Client: The target is the DUF1883 domain-containing protein from Enterococcus.

Target sequence: MTKYPYIQSTGPVSAHVRLVSASNVFLVDRHNFTKYKSGQRFRYFGGYFNRRDVTVSAPKAGTWYLVVEGATKYQYEFI

Starting nanobody: DVQLVESGGGLVQAGGSLRLSCAASGFTFRDHNMYWGRQAPGKGREWVSGISPDDGDTAYASSVKGRFTISRDNAKNTLYLQMNNLKPEDTALYYCAKTVLGPDSSSGQEASSYWGQGTQVTVSS

Predicted structure:
């Protein structure tokens, strides 16, 4: 079961997320996703949001994983 | 205030079993990935296991796979580690952890782990 949407981008990328409850919402590249999954320090783009519509952005090309902690269901789109 | 309080450690013979508990407070436990880590004397911290918020996805370090089982009880805000067939190399301080985002986390920030004081597991040969 896929818990973490991802995209391979050729440049900066954003994720628009529609939340149903307050959540941490962030993007991590592949390297930092591995660190996140194993409880290590990692770098991320995003934060805590208490609103329905959230946009988080990564500034460069790469494989970027979207992480949402809080909402059990959410809609998303990479842009 | 985030608190993670581990318990259930002790001295056990090789081949034995222990069940560790981690009581969590100060955050919405059911919404977070939770982890167990361990640190043997004179060694670095080693990730042991992780579990998703929904109990659906678990992961294990290769050294413990098949012997350890992570679980959670979201109604009790408690994380568990069932350790079977314990070996002397499992001797370590065991602690649970969660991710903490930085104070200004809206841009390129570093996140870290919050972890408890730990509970000692000692496996005699």
């Amino acid at each position: 079961m896929t818990k973490y949407p991802y995209i391979q981008s050729t440049g900066p990328v954003s994720a628009h997320v529609r939340l149903v409850s307050a959540s941490n919402v962030f993007l991590v590249d592949r390297h930092n996703f591995t660190k996140y999954k194993s409880g290590q320090r990692f770098r991320y783009f995003g934060g805590y949001f208490n609103r329905r519509d959230v946009t988080v952005s990564a500034p460069k090309a790469g494989t970027w994983y979207l992480v949402v902690e809080g909402a059990t269901k959410y809609q998303y789109e990479f842009i | 205030d985030v608190q993670l309080v581990e318990s259930g450690g002790g001295l056990v013979q090789a081949g034995g079993s222990l069940r560790l508990s981690c009581a969590a407070s100060g955050f919405t436990f059911r919404d977070h990935n939770m982890y167990w880590g361990r640190q043997a004397p004179g060694k670095g911290r080693e990730w042991v296991s992780g579990i998703s918020p929904d109990d659906g996805d678990t992961a294990y370090a290769s050294s413990v796979k098949g012997r350890f089982t992570i679980s959670r009880d979201n109604a009790k805000n408690t994380l568990y580690l069932q350790m079977n067939n314990l070996k002397p190399e499992d001797t370590a301080l065991y602690y649970c952890a969660k991710t903490v985002l930085g104070p200004d986390s809206s841009s390129g920030q570093e996140a870290s782990s919050y972890w408890g004081q730990g509970t000692q597991v000692t496996v005699s040969s």

Consultant: Every structure and every effect on binding here is computed rather than measured.

Client: Numbering each chain sequentially, take Ala111Leu in the binder's CDR3. Does this variant gain or lose affinity?

Consultant: The start has no reliable pose, so Ala111 has no contacts to describe. The variant is predicted to lose affinity. Its placement is just as uncertain, which leaves the loss unexplained.

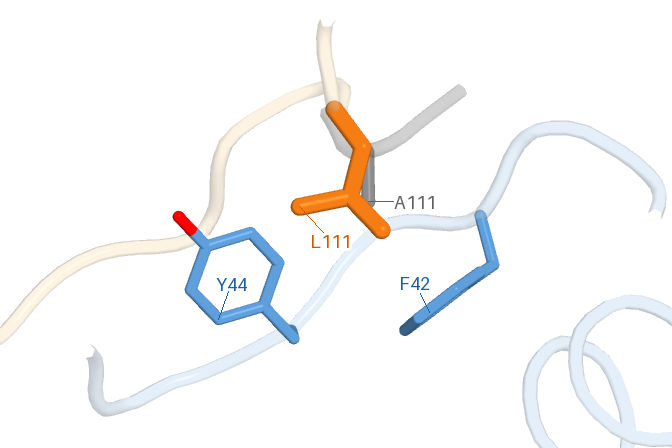
Ala111Leu, with the old side chain in gray, the new one in orange, and target Phe42 and Tyr44 in blue. Here and below, any dashes link polar atoms that lie close in one sampled model; some don't hold up in repeat predictions, and the text doesn't count them.

Client: Is complex formation favoured or disfavoured by Leu101Glu in CDR3?

Consultant: Leu101's partners in the start are unknown. Formation is predicted to be disfavoured. A charge replaces a hydrophobic side chain, but no dependable pose shows what it meets.

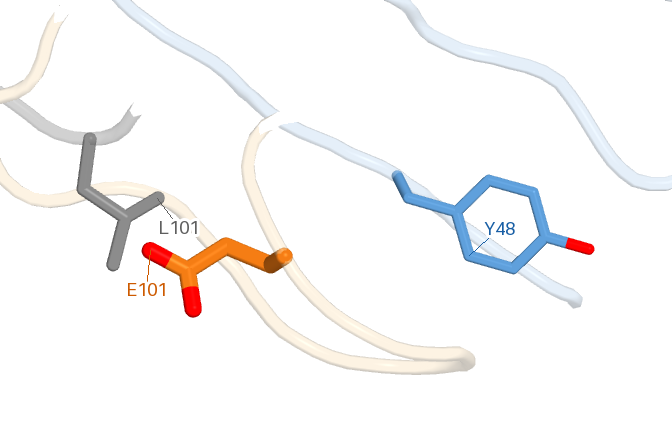
Leu101Glu near target Tyr48, with the old binder laid onto the new pose.

Client: How do Thr99Asp and Ser107Tyr, both in CDR3, change binding?

Consultant: Neither original residue can be placed against the target. Together, the substitutions erode predicted binding. The pose stays unresolved, and neither can be blamed alone.

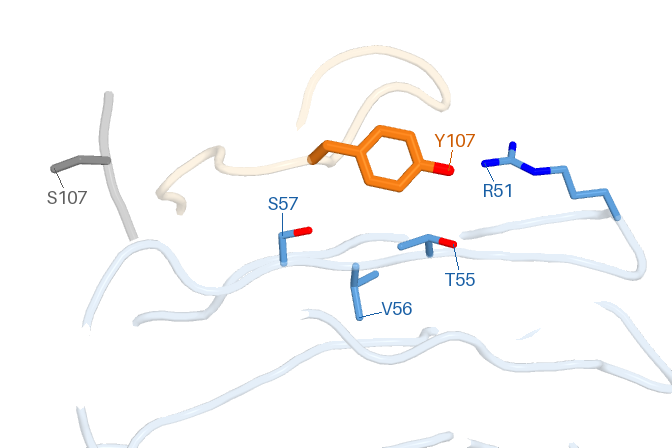
Ser107Tyr near target Arg51, Thr55, Val56 and Ser57, with the old binder laid onto the new pose.

Client: Does affinity rise or fall with Tyr35Asn in CDR1 and Ser105Arg in CDR3?

Consultant: Again, there are no trustworthy starting contacts. Computed affinity falls, with no settled pose to explain why. The start remains the running best.

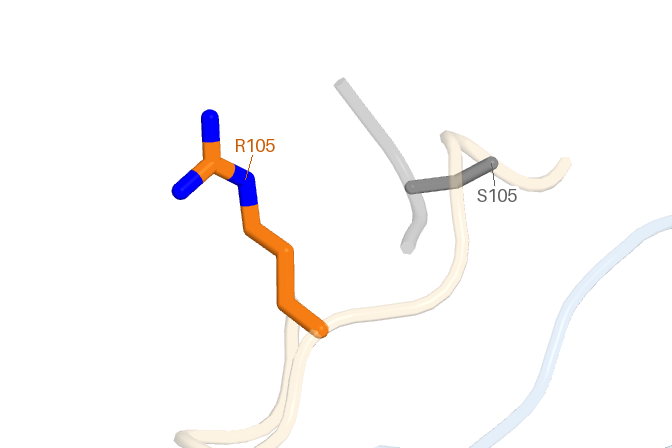
Ser105Arg, with the old binder laid onto the new pose and no target residue close enough to draw.

Client: Does Asp31Gly in CDR1 favour or disfavour the complex?

Consultant: Asp31 has no assignable partner in the start. The complex is predicted to be strongly favoured, and this variant becomes the running best. A well-defined pose appears, with a backbone-to-backbone hydrogen bond between binder Gly31 and target Gly70. Having no side chain, glycine probably makes that close approach easier.

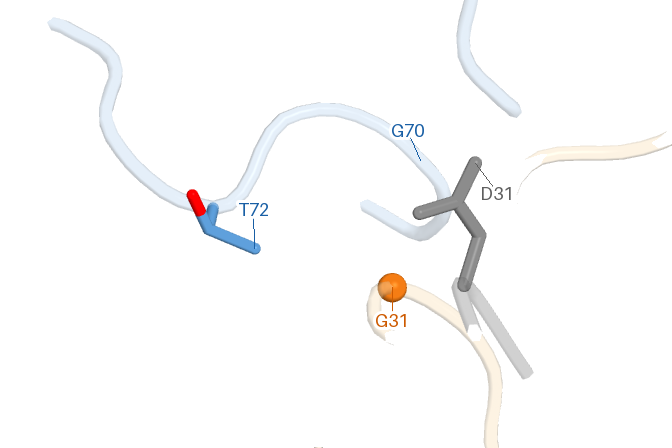
Asp31Gly beside target Gly70 and Thr72.

Client: What happens to binding with Gly31Asp and Leu101Phe together?

Consultant: In the running best, Gly31 bonds to target Gly70, while Leu101 rests against target Asn24, Phe26, Tyr44 and Gly47. The pair erodes modelled binding. Asp31 touches target Gly70 without the hydrogen bond, and Phe101 trades target Gly47 for Phe42 and Glu69. Binder His32 and Asn33 let go of target Glu69, although Asn33 and Gln109 gain bonds to the target backbone at Tyr36 and Gly46, respectively. A shifted CDR1 may be the cost.

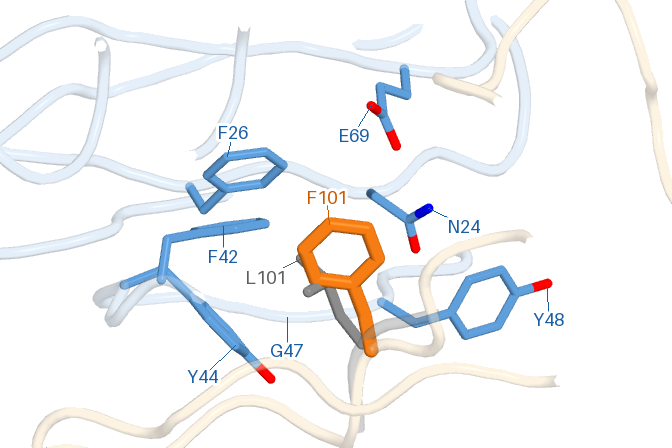
Leu101Phe among target Asn24, Phe26, Phe42, Tyr44 and Glu69.

Client: Does Gly31Asp with Leu101Arg gain or lose affinity?

Consultant: The same backbone bond and hydrophobic packing are involved. Predicted affinity drops sharply, and the binder no longer has a clear placement. Since Asp31 keeps a pose alongside Phe101, arginine's charge probably suits this largely aromatic target patch poorly.

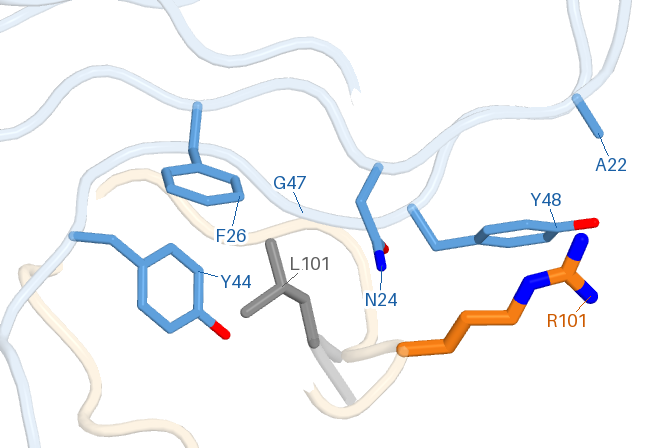
Leu101Arg near target Ala22, Asn24, Phe26, Tyr44 and Tyr48.

Client: Is complex formation favoured or disfavoured by Tyr35Met with Ser107Asp?

Consultant: Tyr35 hydrogen-bonds to the backbone of target Tyr36 and lies against Gly39, while Ser107 only grazes target Tyr44 and Phe45. Formation is disfavoured in the prediction. Met35 still meets target Gly39 but has no hydroxyl for the bond, and Asp107 brushes only target Phe45. The lost bond may matter, as may the added charge.

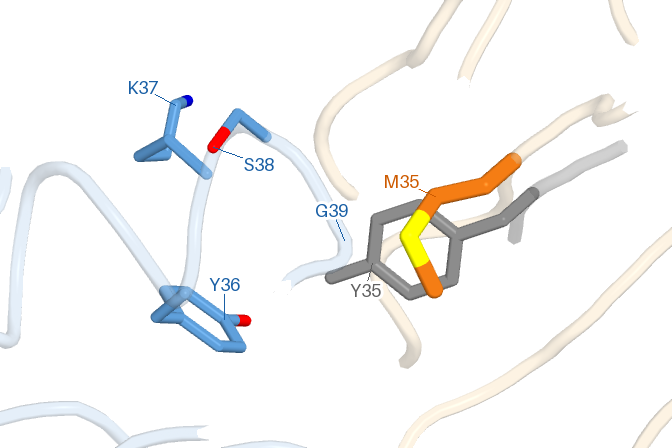
Tyr35Met beside target Tyr36, Lys37, Ser38 and Gly39.

Client: How does Gly31Ala with Leu101Arg affect binding?

Consultant: Gly31 holds the target's backbone at Gly70, and Leu101 covers its Phe26 and Tyr44 patch. Binding is expected to erode severely, and no reliable pose remains. Crowding from alanine's methyl group and an ill-suited charge could both contribute.

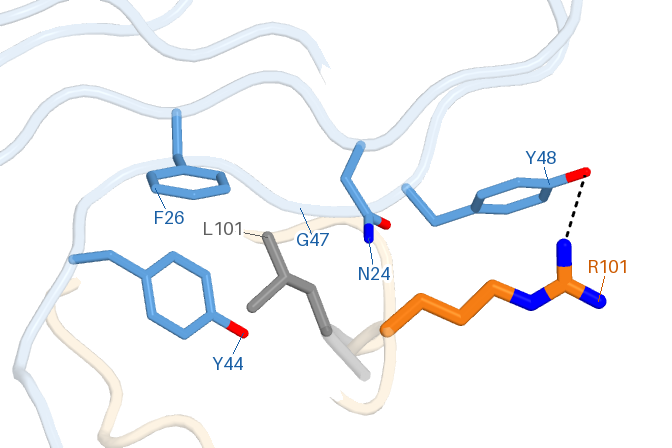
Leu101Arg among target Asn24, Phe26, Tyr44, Gly47 and Tyr48.

Client: Does Gly31Pro alone gain or lose affinity?

Consultant: Gly31's contact is the backbone bond to target Gly70. The variant loses a great deal of predicted affinity, and its pose becomes uncertain. Proline restricts the backbone and lacks an amide hydrogen, either of which could undo the arrangement glycine allows.

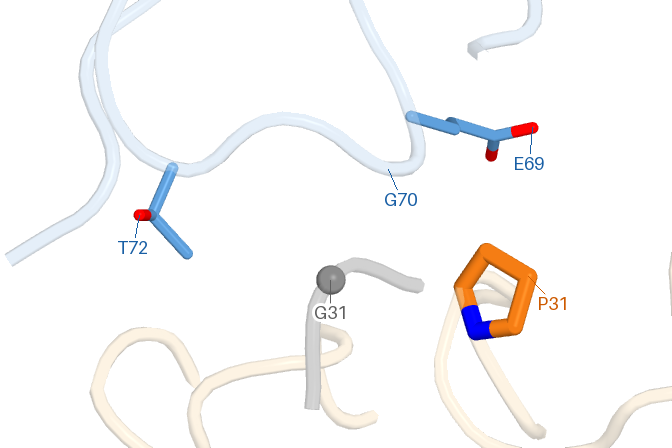
Gly31Pro near target Glu69, Gly70 and Thr72.

Client: Do Tyr35Leu and Ser107Thr favour or disfavour the complex?

Consultant: Tyr35 bonds to target Tyr36 and touches Gly39, and Ser107 skims target Tyr44 and Phe45. The modelled complex is disfavoured. Leu35 keeps only target Gly39, and Thr107 just reaches target Phe45. As with methionine, the missing hydroxyl is a plausible cause, though it is not isolated.

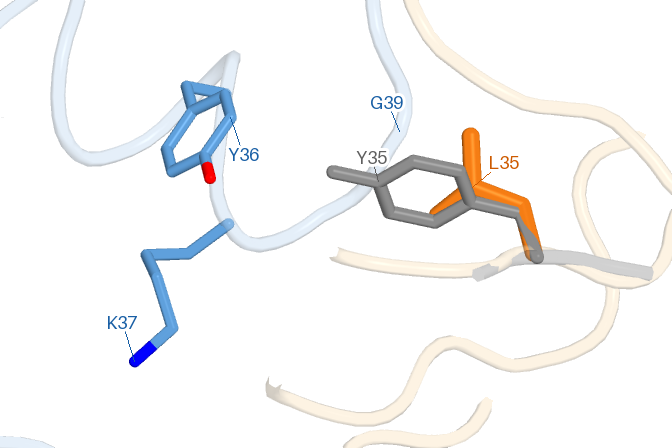
Tyr35Leu beside target Tyr36, Lys37 and Gly39.

Client: What does Asn33Phe in CDR1, together with Leu101Pro, do to binding?

Consultant: Asn33 lies against target Tyr36 and hydrogen-bonds to it, with a further backbone bond to target Glu69. Leu101 occupies the aromatic patch. Predicted binding erodes badly, and no contacts can be trusted. Phenylalanine cannot replace asparagine's side-chain bonding, and proline may distort CDR3, but their effects cannot be separated.

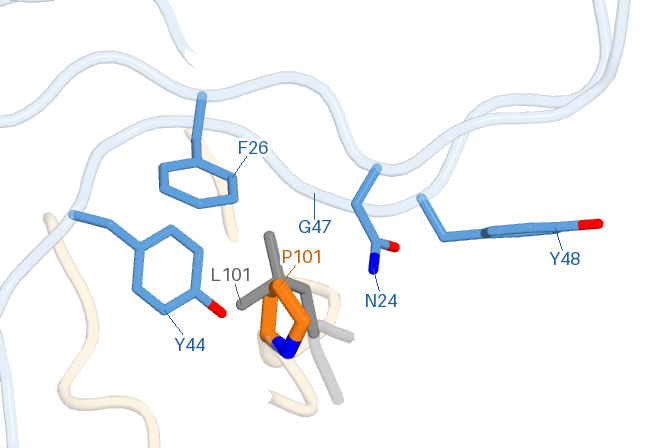
Leu101Pro among target Asn24, Phe26, Tyr44, Gly47 and Tyr48.

Client: Is affinity gained or lost with Gly31Asp and Leu101Asp?

Consultant: The original residues again supply the bond to target Gly70 and the packing around target Phe26. Computed affinity falls steeply, leaving no dependable pose. Compared with the Asp31 and Phe101 variant, this suggests the patch accepts negative charge as poorly as positive.

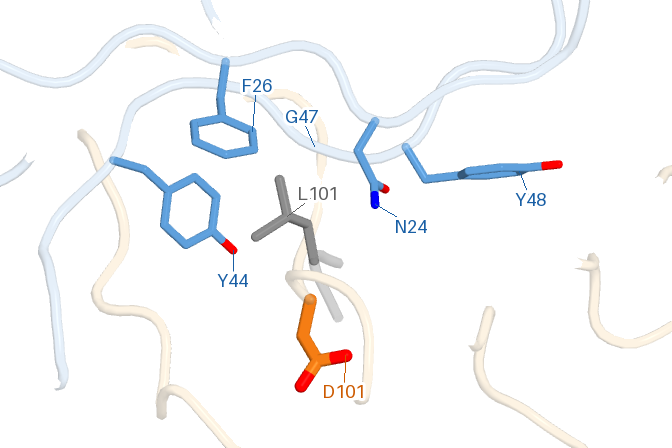
Leu101Asp among target Asn24, Phe26, Tyr44, Gly47 and Tyr48.

Client: Is formation favoured or disfavoured by His32Ser in CDR1 with Gln109Ile in CDR3?

Consultant: His32 leans on target Glu69, while Gln109 lies against target Tyr44 and pairs with its backbone. Formation is predicted to be disfavoured. Ile109 keeps both interactions, and binder Ser105 gains a backbone bond with target Gly46, but Ser32 has no steady partner. Serine may be too short, though isoleucine could share the blame.

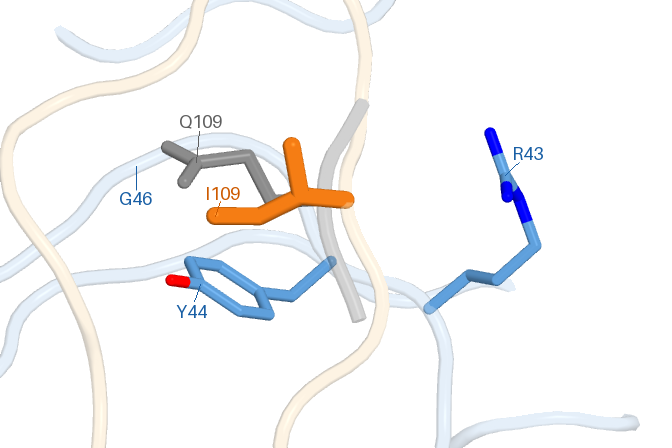
Gln109Ile beside target Arg43, Tyr44 and Gly46.

Client: How do Asp57Gln in CDR2 and Gly108Leu in CDR3 change binding?

Consultant: Asp57 forms a salt bridge with target Lys37, and Gly108's backbone bonds to target Arg43. The pair boosts predicted binding and joins Gly31 in the running best. Gln57 hydrogen-bonds to the target's Lys37 and Thr2 backbone, Leu108 spreads over target Arg43, Tyr44 and Phe45, and binder Gln109 gains a bond to the backbone of target Gly46. Leucine probably buries surface that glycine leaves open, but either substitution could contribute.

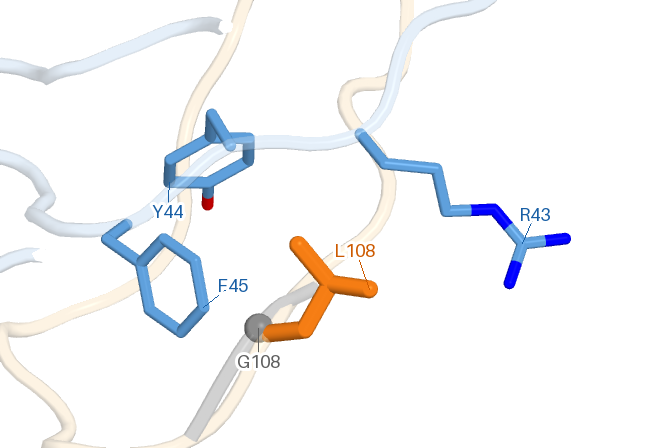
Gly108Leu beside target Arg43, Tyr44 and Phe45.

Client: Does Pro53Glu in CDR2, with Leu108Val, gain or lose affinity?

Consultant: Pro53 lightly touches target Thr2, and Leu108 spans target Arg43 to Phe45. The predicted loss is large. Glu53 sits more fully against target Thr2, but binder Gln57 loses its bond there, and Val108 misses target Tyr44. Valine's shorter reach and a disturbed CDR2 may both count.

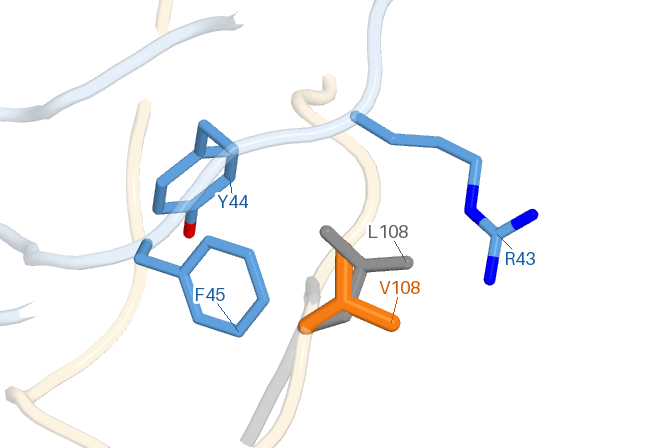
Leu108Val beside target Arg43, Tyr44 and Phe45.

Client: Is the complex favoured or disfavoured by His32Asn plus Glu110Gly in CDR3?

Consultant: His32 contacts target Glu69. Glu110 lies along target Arg41 and Arg43, forming a salt bridge with the former. The modelled complex is strongly disfavoured. Asn32 only skims target Glu69 and Gly70, as Gly110 does target Phe42 to Tyr44. Binder Gln57 loses its bond to target Thr2, although framework Trp47 gains contact with target Gly39. Lost charge pairing and thinner packing are likely causes.

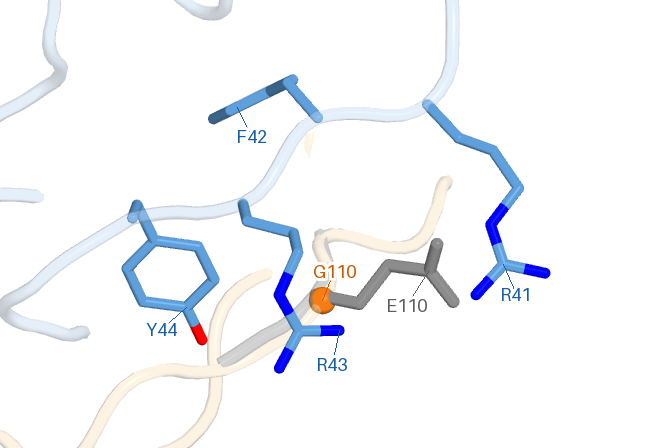
Glu110Gly near target Arg41, Phe42, Arg43 and Tyr44.

Client: How does binding respond to His32Tyr with Thr99Trp?

Consultant: His32 rests on target Glu69, and Thr99 on target Phe42. The pair boosts computed binding and is carried forward. Tyr32 covers target Glu69 and Gly70. Trp99 reaches target Tyr36 and the stretch from Gly39 to Phe42, and its backbone bonds to target Asn24. Binder Trp47 also meets target Gly39. The larger rings together probably add enough packing to outweigh the loss of binder Tyr35's bond to target Tyr36.

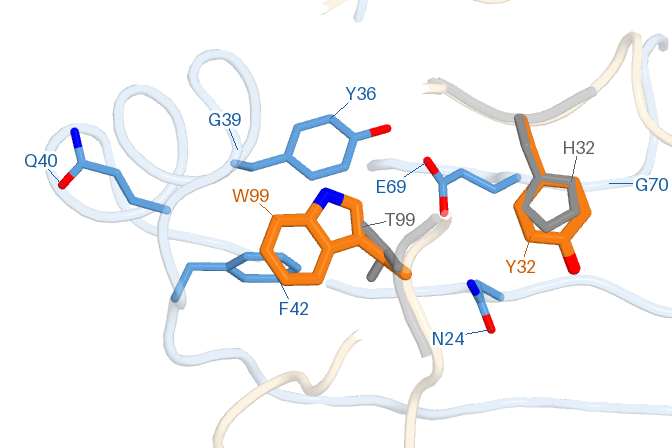
Thr99Trp and His32Tyr with target Asn24, Tyr36, Gly39, Gln40, Phe42, Glu69 and Gly70.

Client: Which design ranks highest overall?

Consultant: The one carrying Asp31Gly, His32Tyr, Asp57Gln, Thr99Trp and Gly108Leu. It has a confidently modelled interface and is predicted to bind far better than the start.

Its sequence: DVQLVESGGGLVQAGGSLRLSCAASGFTFRGYNMYWGRQAPGKGREWVSGISPDDGQTAYASSVKGRFTISRDNAKNTLYLQMNNLKPEDTALYYCAKWVLGPDSSSLQEASSYWGQGTQVTVSS

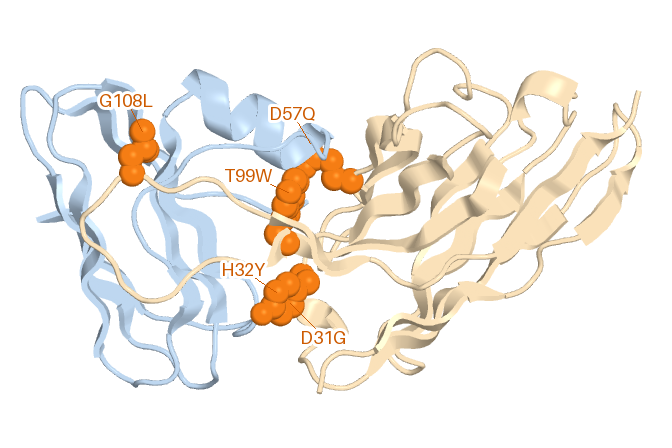
The whole final complex, with the target in pale blue, the binder in pale orange, and side chains that differ from the start as orange spheres.

Client: What does this target want from a binder?

Consultant: In CDR1, the predictions favour glycine at 31 against the target's Gly70 backbone, the only gain traced to a single substitution. Beside it, they favour an aromatic ring at 32 over target Glu69 and asparagine at 33 against target Tyr36. In CDR2, Ser52, Pro53 and Asp54 gather around target Thr2. Binder Gln57 shows no steady contact in the final model, so its role is uncertain.

In CDR3, they favour tryptophan at 99 across target Tyr36 and Phe42, leucine at 101 on target Phe26 and Tyr44, leucine at 108 along target Arg43 to Phe45, and glutamate at 110 by target Arg41 and Arg43. Binder Gly102, Gln109 and Ala111 pair with the target's backbone, and Asp104 forms a salt bridge with target Arg51.

The predictions argue against replacing binder Gly31, putting charge or proline at 101, shrinking 32, 108 or 110, or making 35 aliphatic. Most of those cautions come from paired substitutions, so they are less certain for any one position.